Side-chain replacements in a minibinder against an FHA domain-containing protein

The target is an FHA domain-containing protein from unclassified Roseateles.

Target sequence: MDARAAAVIEVLGRDGQVRATHKLQAWPVSIGRSPDCDIVLDDSHLAATHARLSLDEAGGPQLALLPSLNGGQLGRRRLAAGESVALGAGAVFQLGATQLRLRRSSDALAPEQPLL

Starting binder sequence: HLSKEEKIARHERIIALNERLKKAPEAERAPLRAEIKRLLEEEENGPDAKANFKMVEDGNLPPSELIKKADRLIAWAQARIAEYRQ

In silico complex, binder last:
Amino acid sequence: MDARAAAVIEVLGRDGQVRATHKLQAWPVSIGRSPDCDIVLDDSHLAATHARLSLDEAGGPQLALLPSLNGGQLGRRRLAAGESVALGAGAVFQLGATQLRLRRSSDALAPEQPLL
Amino acid sequence: HLSKEEKIARHERIIALNERLKKAPEAERAPLRAEIKRLLEEEENGPDAKANFKMVEDGNLPPSELIKKADRLIAWAQARIAEYRQ
Repeated sequence: MDARAAAVIEVLGRDGQVRATHKLQAWPVSIGRSPDCDIVLDDSHLAATHARLSLDEAGGPQLALLPSLNGGQLGRRRLAAGESVALGAGAVFQLGATQLRLRRSSDALAPEQPLL
Repeated sequence: HLSKEEKIARHERIIALNERLKKAPEAERAPLRAEIKRLLEEEENGPDAKANFKMVEDGNLPPSELIKKADRLIAWAQARIAEYRQ
């Protein structure tokens, strides 16, 4: 197994369907409404740069919430601006009104694509 | 309260700065990125902004990543201008 196995972020629709897939090949990864972000979400509840994904020294992904009005959620846990949390494989988190899921790339080999 | 024309001009400036960034010597790229980010923050923080939106620092992004961002921002700004003109 390649120790550098890529992570993937899936953007989920309301029905849980994967609307988009983002391979994470370079870190850190910015997420927000601004076109300067690495993952750009069309969600009016998001700050320009709402969150950042980074790797700790052990290669574990971490989600940091940047300044925003709406923060985020990981499972039932509400996340405030300035907070950082570790993400496990398969974690589902919400930023603004958008749900995202962290996957290993092997688990996302055939992601669904929106027909839009 | 920016007018449609003022929004177009801001997006044209973002395009011009990114075009310049792609051709600039490496020493000039960091100041250009900072100015681009200020304009993006101003676009997001207009009269209805509800939070202090700050763009993250670039860190040690390689030049190829800065050029990729410049190309994405140019395309984005061109699309916004087209929308405002409709």

All structures and effects described here are computational predictions, assessed at the binding interface, and none is an experimental measurement.

1. The starting binder serves as the template, the design against which each mutant is compared. The first replacement is Leu61 to Trp, at a binder loop position with no consistent target contact. Predicted binding is weaker, and the template is kept. The mutant cannot be placed reliably on the target, so there are no contacts to explain the loss.

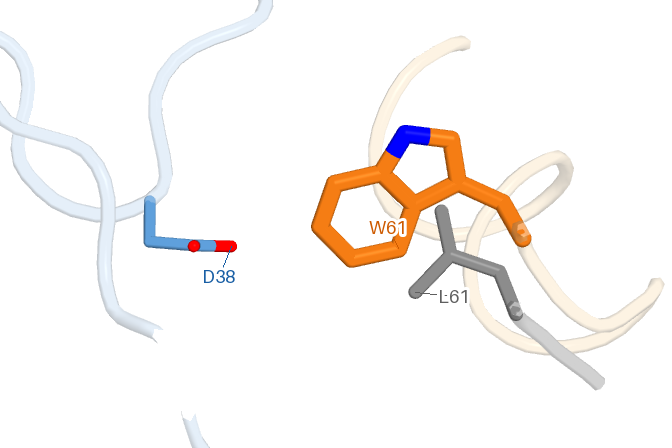
Leu61 to Trp is shown with target Asp38, with the old side chain in gray, the new one in orange and the target in blue. Here and below, any dashes link polar atoms that lie close in one sampled model; a bond that most other predictions lack is treated as absent in the text.

2. Phe53 to Tyr adds a hydroxyl to a binder loop residue that rests against target Ala47 and Ala48. The replacement is predicted to be deleterious and is not retained. No dependable binding geometry emerges. One possibility is that the hydroxyl, which is costly to bury unpaired, finds no partner in this template.

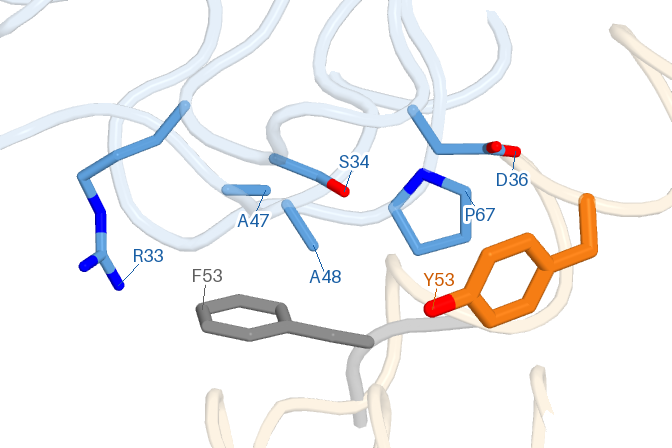
Phe53 to Tyr is overlaid on the template complex near target Ser34, Asp36, Ala47 and Ala48.

3. Lys69 to Arg and Leu73 to Phe both lie in binder helix 3. Lys69 forms a salt bridge with target Asp38 and a hydrogen bond to the backbone of target Asp36, while Leu73 lies against target Pro35 and Asp36. Computed binding goes down, and both are discarded. The mutant's position on the target is uncertain. Charge and hydrophobicity are preserved, so the larger side chains may fit poorly, though either could be responsible.

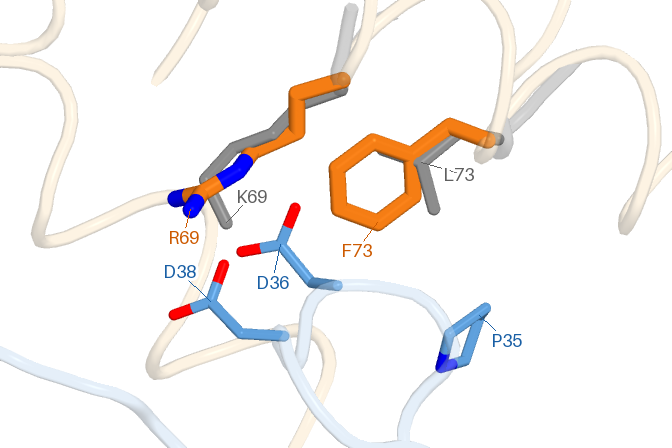
Lys69 to Arg and Leu73 to Phe are overlaid on the template complex with target Pro35, Asp36 and Asp38.

4. This mutant combines Glu44 to Val with Lys69 to Asn. Glu44, in binder helix 2, pairs with target Arg33 and touches target Ala48, and Lys69 engages target Asp36 and Asp38. The mutant is expected to be a weaker binder, so the template stands. Its complex is not modelled with confidence. Each replacement removes a charge used in a salt bridge, and their effects cannot be separated.

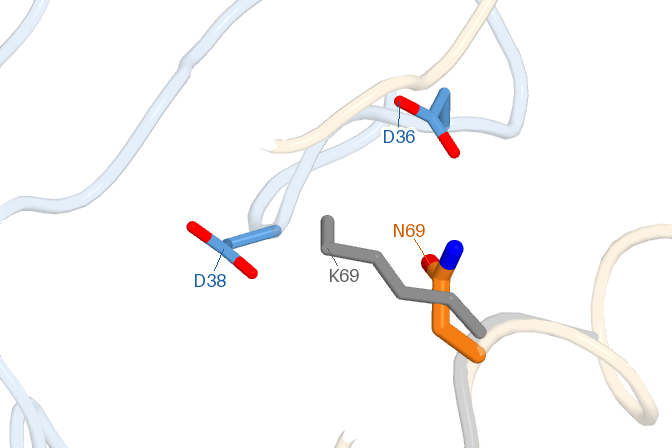
Lys69 to Asn is overlaid on the template complex beside target Asp36 and Asp38.

5. The binder replacements are Arg33 to Val and Ala51 to Pro. Binder Arg33, in helix 2, forms a salt bridge with target Asp36, and Ala51, in a loop, only grazes target Ser68 and Leu69. Predicted binding is weaker, and neither is kept. No reliable complex is obtained. Valine cannot replace the ion pair, and proline restricts the loop backbone, so either may contribute.

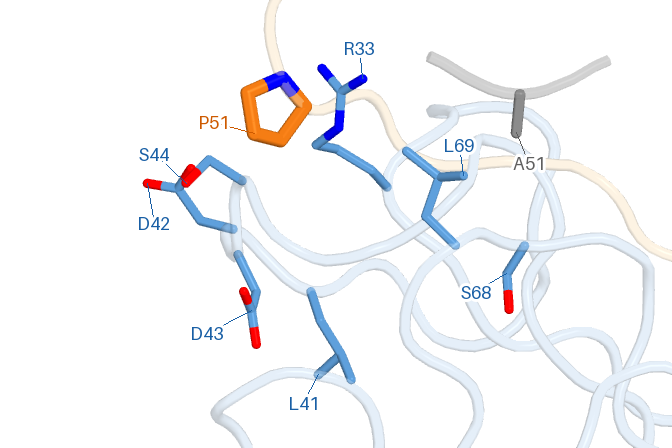
Ala51 to Pro is overlaid on the template complex among target residues including Arg33, Ser68 and Leu69.

6. Binder Arg33 to Asn is paired with Met55 to Gln. The arginine is the helix 2 partner of target Asp36, and the loop methionine lies against target Ser34 and Asp36. The pair is predicted to be deleterious and is set aside. The mutant's placement is unresolved. Loss of the positive charge is shared with mutant 5 and is a plausible cause, although neither mutant isolates it.

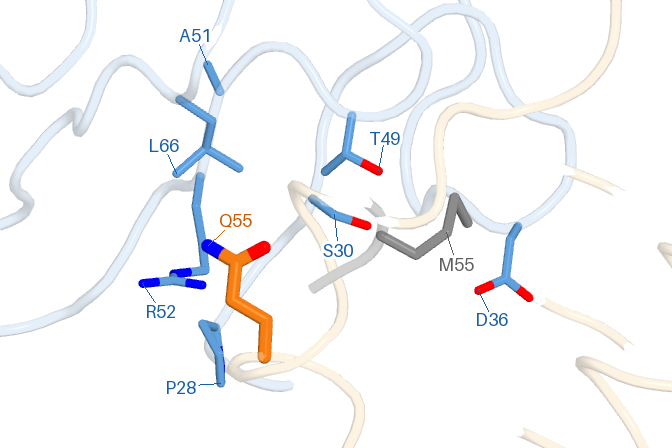
Met55 to Gln is overlaid on the template complex near target Pro28, Ser30, Asp36 and Thr49.

7. Met55 to Asn, made alone, shortens the binder side chain that contacts target Ser34 and Asp36 and makes it polar. The replacement is predicted to be neutral, and the template is unchanged. Asn55 only brushes target Pro67, and binder Glu44 loses its contact with target Ala48. The methionine's contacts thus seem dispensable, which points tentatively to the loss of binder Arg33 as the problem in mutant 6.

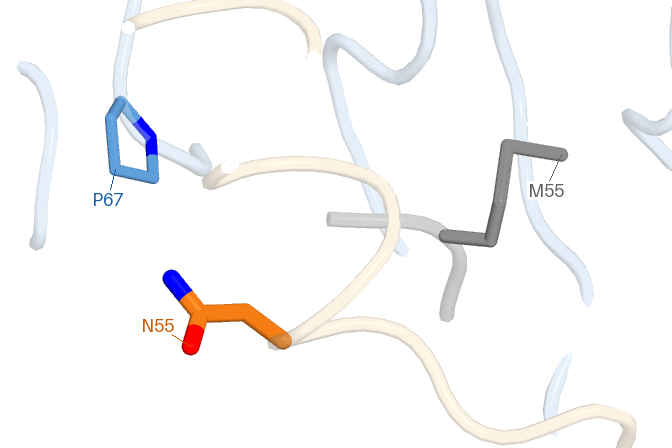
Met55 to Asn is shown with target Pro67, with the template superimposed on the mutant.

8. Glu44 to Phe is combined with Leu61 to Trp. In the template, Glu44 contacts target Arg33 and Ala48, whereas Leu61 has no lasting partner. Predicted binding is much stronger, and this mutant becomes the template. The binder shifts on the target. Phe44 gives up the salt bridge and lies against target Ser34 and Ala48, and Trp61 covers target Leu24, Gln25, Ala26 and Asp38. Binder Val56 also gains contacts with target Pro28, Ser30 and Arg52. Since Trp61 alone is unfavorable in mutant 1, Phe44 may permit an orientation in which the indole finds a surface to cover. Phe44 is not tested alone, so the gain belongs to the pair.

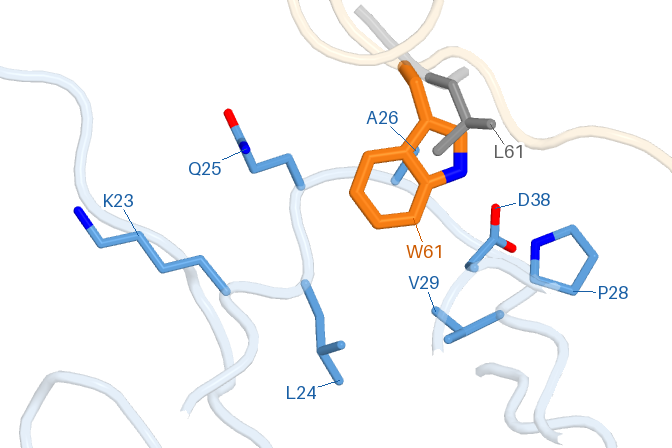
Leu61 to Trp is shown with target Leu24, Gln25, Ala26 and Asp38, with the preceding template superimposed on the mutant.

9. Lys69 to Tyr and Arg72 to Leu remove positive charges from binder helix 3. Lys69 still engages target Asp36 and Asp38. In the current template, Arg72 donates hydrogen bonds to the backbone of target Pro35 and Cys37 and leans on target Val40. Computed binding goes down sharply, and both are rejected. The mutant has no well-defined position. Tyrosine cannot form the salt bridge and leucine has no side-chain donor, which probably loosens the helix's hold on this acidic loop.

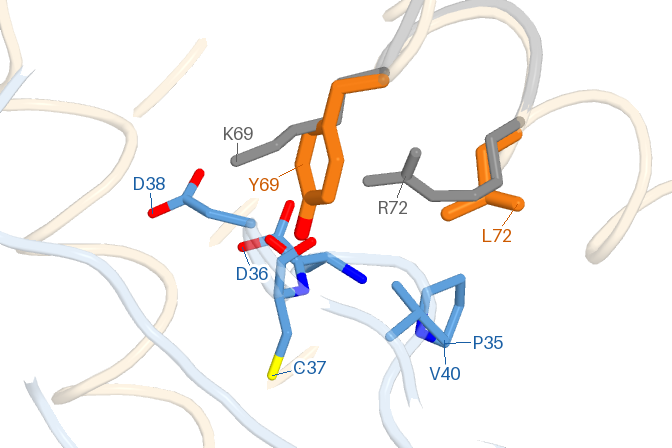
Lys69 to Tyr and Arg72 to Leu are overlaid on the template complex with target Pro35 through Asp38 and Val40.

10. Lys37 to Asn accompanies Leu73 to Ile. Lys37, in binder helix 2, makes only marginal contact with target Asp36, while Leu73 sits against target Pro35 and Asp36. The mutant is expected to be a much weaker binder and is dropped. Its binding mode is uncertain. A β-branched isoleucine may fit the helix and the target surface less well, or Lys37 may supply useful charge near the aspartate despite its slight contact.

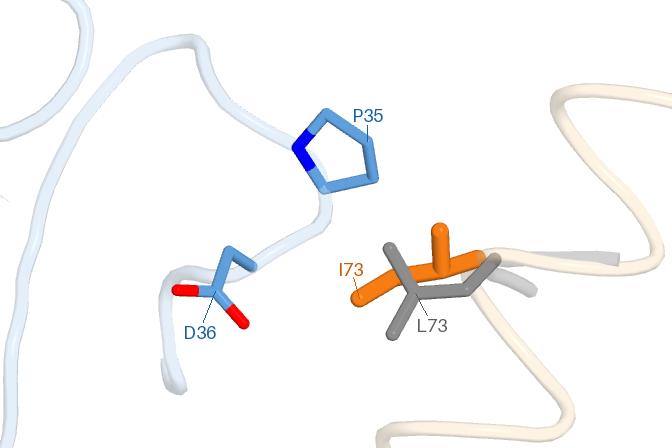
Leu73 to Ile is shown beside target Pro35 and Asp36.

11. The replacements are Lys37 to Arg and Lys69 to Ala. The first lysine lies at the fringe of target Asp36, and the second bonds to that residue's backbone and pairs with target Asp38. Predicted binding is much weaker, leaving the template as it is. The complex cannot be modelled reliably. Truncation of Lys69 is the likelier cause, because it removes specific interactions while position 37 keeps its charge, but this is not tested separately.

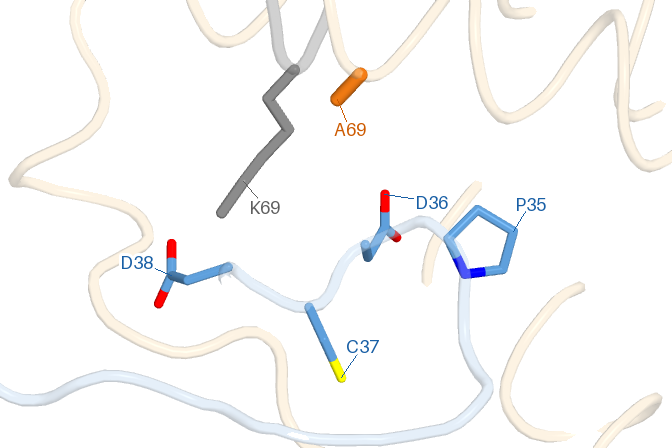
Lys69 to Ala is shown with target Pro35, Asp36, Cys37 and Asp38.

12. Leu40 to Trp enlarges a residue in binder helix 2 that rests on target Asp36. The replacement is predicted to be strongly deleterious and is not adopted. Trp40 reaches target Pro35 as well as Asp36, and binder Glu65 gains a contact with target Gln25. However, binder Met55 loses target Asp36, Val56 loses target Pro28, and Trp61 loses target Leu24. The bulky ring probably reseats the binder, adding local contact at the expense of the fit along its loop.

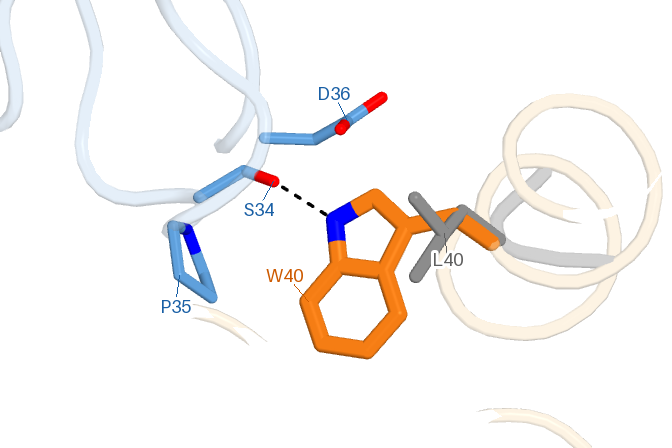
Leu40 to Trp is shown against target Ser34, Pro35 and Asp36.

13. Arg72 to Ala, on its own, truncates the binder side chain that bonds to the backbone of target Pro35 and Cys37 and touches target Val40. Computed binding goes down steeply, and the arginine stays. No trustworthy placement is found for the mutant. This replacement isolates the importance of Arg72, whose long reach and guanidinium donors likely anchor helix 3 to the carbonyls of the target loop.

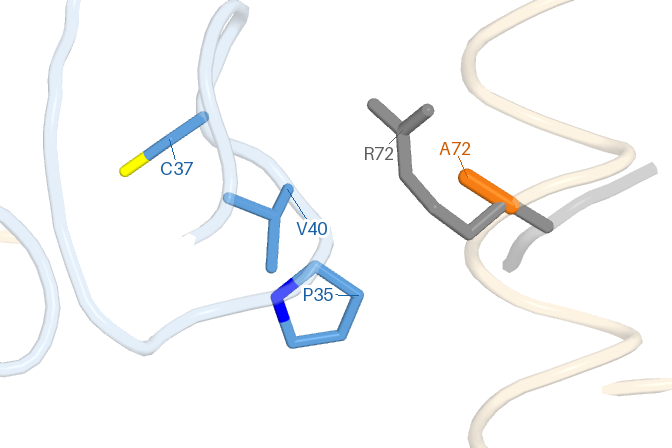
Arg72 to Ala is shown with target Pro35, Cys37 and Val40.

14. Lys54 to His alters a binder loop residue with no persistent target contact. The replacement is predicted to be beneficial, and the mutant becomes the template. His54 lies against target Thr49, Leu66 and Pro67, and hydrogen-bonds through its backbone to Thr49 and through its side chain to the Pro67 backbone. Binder Asn52 gains a backbone-to-backbone hydrogen bond with target Thr49, and Phe53 reaches target Ser34, while Met55 leaves target Asp36. The compact ring seems to seat the loop better than a flexible lysine does.

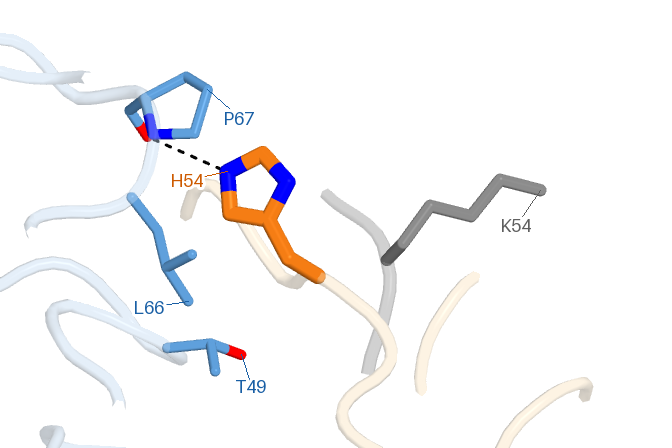
Lys54 to His is shown with target Thr49, Leu66 and Pro67.

15. Glu65 to Asn and Leu73 to Gln are both in binder helix 3. Glu65 makes glancing contact with target Gln25, and Leu73 covers target Pro35 and Asp36. The mutant is expected to be a weaker binder and is not carried forward. Asn65 remains peripheral, while Gln73 still touches target Pro35 and hydrogen-bonds to its backbone and to target Asp36. Binder Lys50 and Phe53 gain contacts with target Leu69 and Asp36, respectively. These gains do not explain the decline. The new hydrogen bonds may fail to repay the cost of burying an amide, although Asn65 could also contribute.

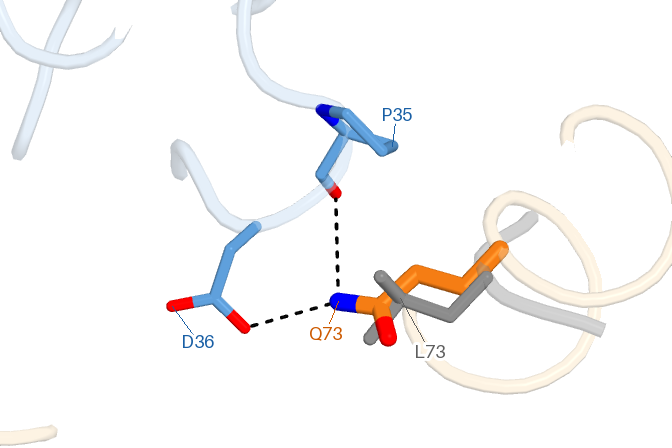
Leu73 to Gln is shown beside target Pro35 and Asp36.

16. Lys69 to Arg is combined with Arg72 to Glu. In the template, these binder residues hold the target loop from Pro35 to Asp38 through backbone hydrogen bonds and a salt bridge. Predicted binding is far weaker, and both are discarded. The binder adopts a different orientation. Glu72 pairs with target Arg33, while Arg69 pairs with target Asp42 and bonds to the backbone of target Arg33, close to that residue's like charge. Glutamate cannot donate to backbone carbonyls, so the original anchor is probably lost, and the new salt bridges do not compensate.

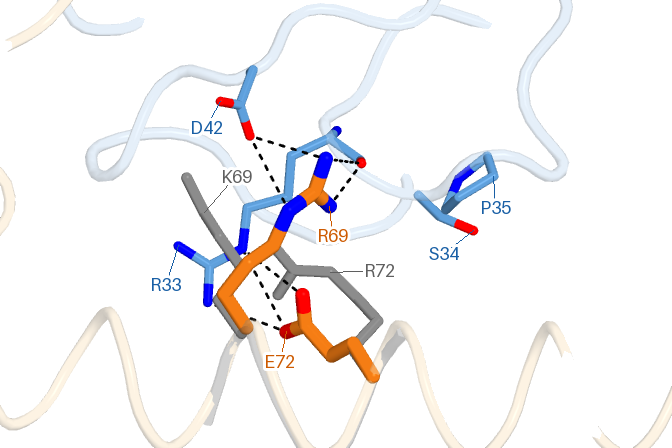
Lys69 to Arg and Arg72 to Glu are shown with target Arg33, Ser34, Pro35 and Asp42, with the template superimposed on the mutant.

17. Phe44 to Tyr and Phe53 to Tyr each add a hydroxyl to a binder ring. Phe44 contacts target Ser34, Pro35 and Ala48, and Phe53 contacts target Ser34 and Ala48. Computed binding goes up, and the mutant becomes the template. Tyr44 hydrogen-bonds to target Ser34 and stays against Ala48. Tyr53 hydrogen-bonds to target Asp36 and lies against Asp36, Ala48 and Thr49. Binder His54 loses its hydrogen bond to target Pro67. The hydroxyls appear to find partners while the rings stay in contact, though neither can be credited alone. Tyr53 is unfavorable in mutant 2, so its effect may depend on the shifted orientation or on Tyr44.

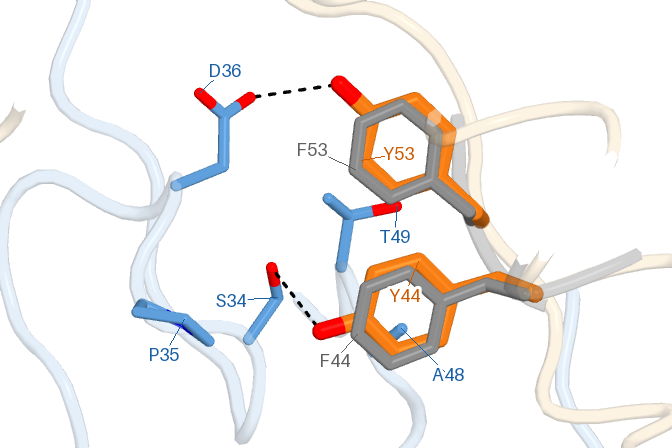
Phe44 to Tyr and Phe53 to Tyr are shown with target Ser34, Pro35, Asp36, Ala48 and Thr49.

18. Leu40 to Gln is made with Lys69 to Arg. Binder Leu40 rests on target Asp36, and Lys69 engages target Asp36 and Asp38. The pair is predicted to be strongly deleterious, and the template is retained. The mutant's placement is unreliable. Arg69 also appears in mutants 3 and 16, suggesting that positive charge alone may not suffice there, but the polar Gln40 could equally be responsible.

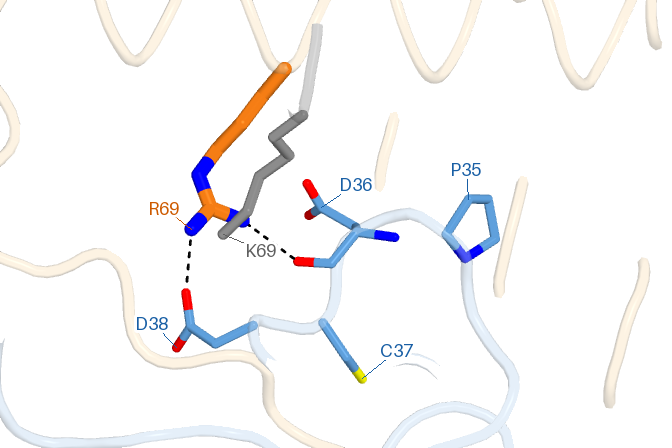
Lys69 to Arg is shown with target Pro35, Asp36, Cys37 and Asp38.

19. Lys69 to Tyr is paired with Leu73 to Met. Both original binder residues touch target Asp36, with the lysine also bridging to target Asp38 and the leucine covering target Pro35. The mutant is expected to be a far weaker binder, and neither replacement is kept. No convincing complex is predicted. As in mutant 9, tyrosine forfeits the salt bridge, a likely cause, although an effect of the more flexible methionine cannot be excluded.

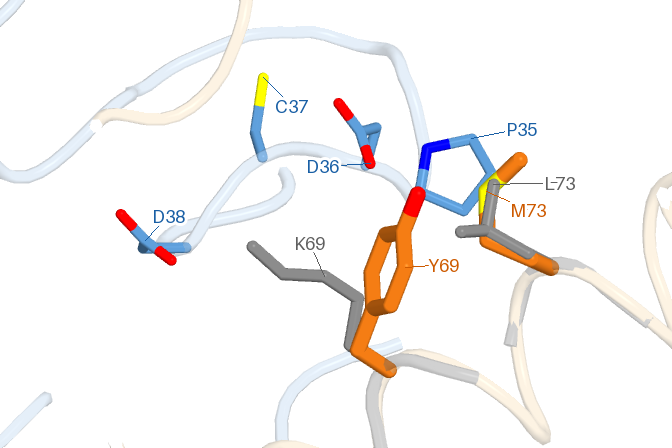
Lys69 to Tyr and Leu73 to Met are overlaid on the template complex with target Pro35 through Asp38.

The best design overall is mutant 17, which differs from the starting binder by Glu44 to Tyr, Phe53 to Tyr, Lys54 to His and Leu61 to Trp. Its predicted binding is much stronger than at the start, and its interface is modelled with confidence.

Final binder sequence: HLSKEEKIARHERIIALNERLKKAPEAERAPLRAEIKRLLEEEYNGPDAKANYHMVEDGNWPPSELIKKADRLIAWAQARIAEYRQ

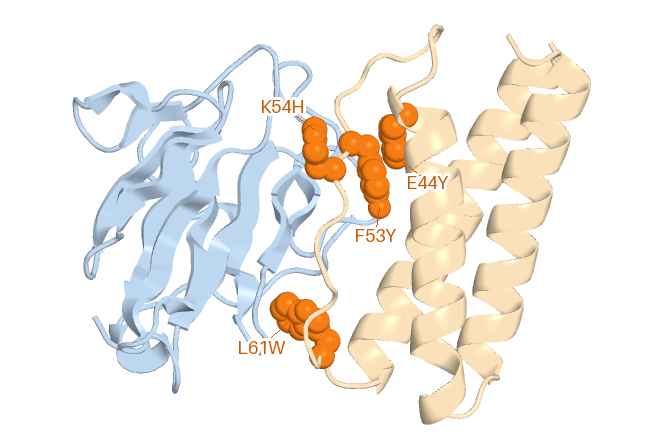
The whole final complex is shown with the target in pale blue, the binder in pale orange and the side chains that differ from the start as orange spheres.

The predictions favor a binder that surrounds the target loop from Ser34 to Asp38 with positive charges and well-fitted nonpolar side chains. Binder Arg72 donates to the backbone of target Pro35 and Cys37, and its importance is shown by a lone replacement. Binder Lys69 pairs with target Asp38, and binder Arg33 with target Asp36. Binder Leu40, Leu73 and Trp76 cover target Pro35 and Asp36. Every mutant altering binder position 33, 69 or 73 has weaker computed binding, although each also carries another replacement.

Beyond this anchor, the predictions favor rings that combine surface contact with hydrogen bonding. Binder Tyr44 and Tyr53 lie over target Ala48 and bond to target Ser34 and Asp36, respectively. Binder His54 sits against target Leu66 and Pro67, and the backbone of binder residues 51, 52 and 54 bonds to target Ala48 and Thr49. The interface extends through binder Val56 and Glu57 at target Pro28 and Arg52, and through the large indole of Trp61 on target Leu24 to Ala26. Binder position 55 tolerates asparagine in the starting design.

The predictions argue against truncating Arg72 or reversing its charge, putting a bulky ring at binder position 40 and, less directly, disturbing binder Arg33, Lys69 or Leu73, even conservatively. Additional contacts do not by themselves mean stronger predicted binding. Trp61 and Tyr53 are each unfavorable alone in the starting binder, so they are best judged together with the replacements that accompany them.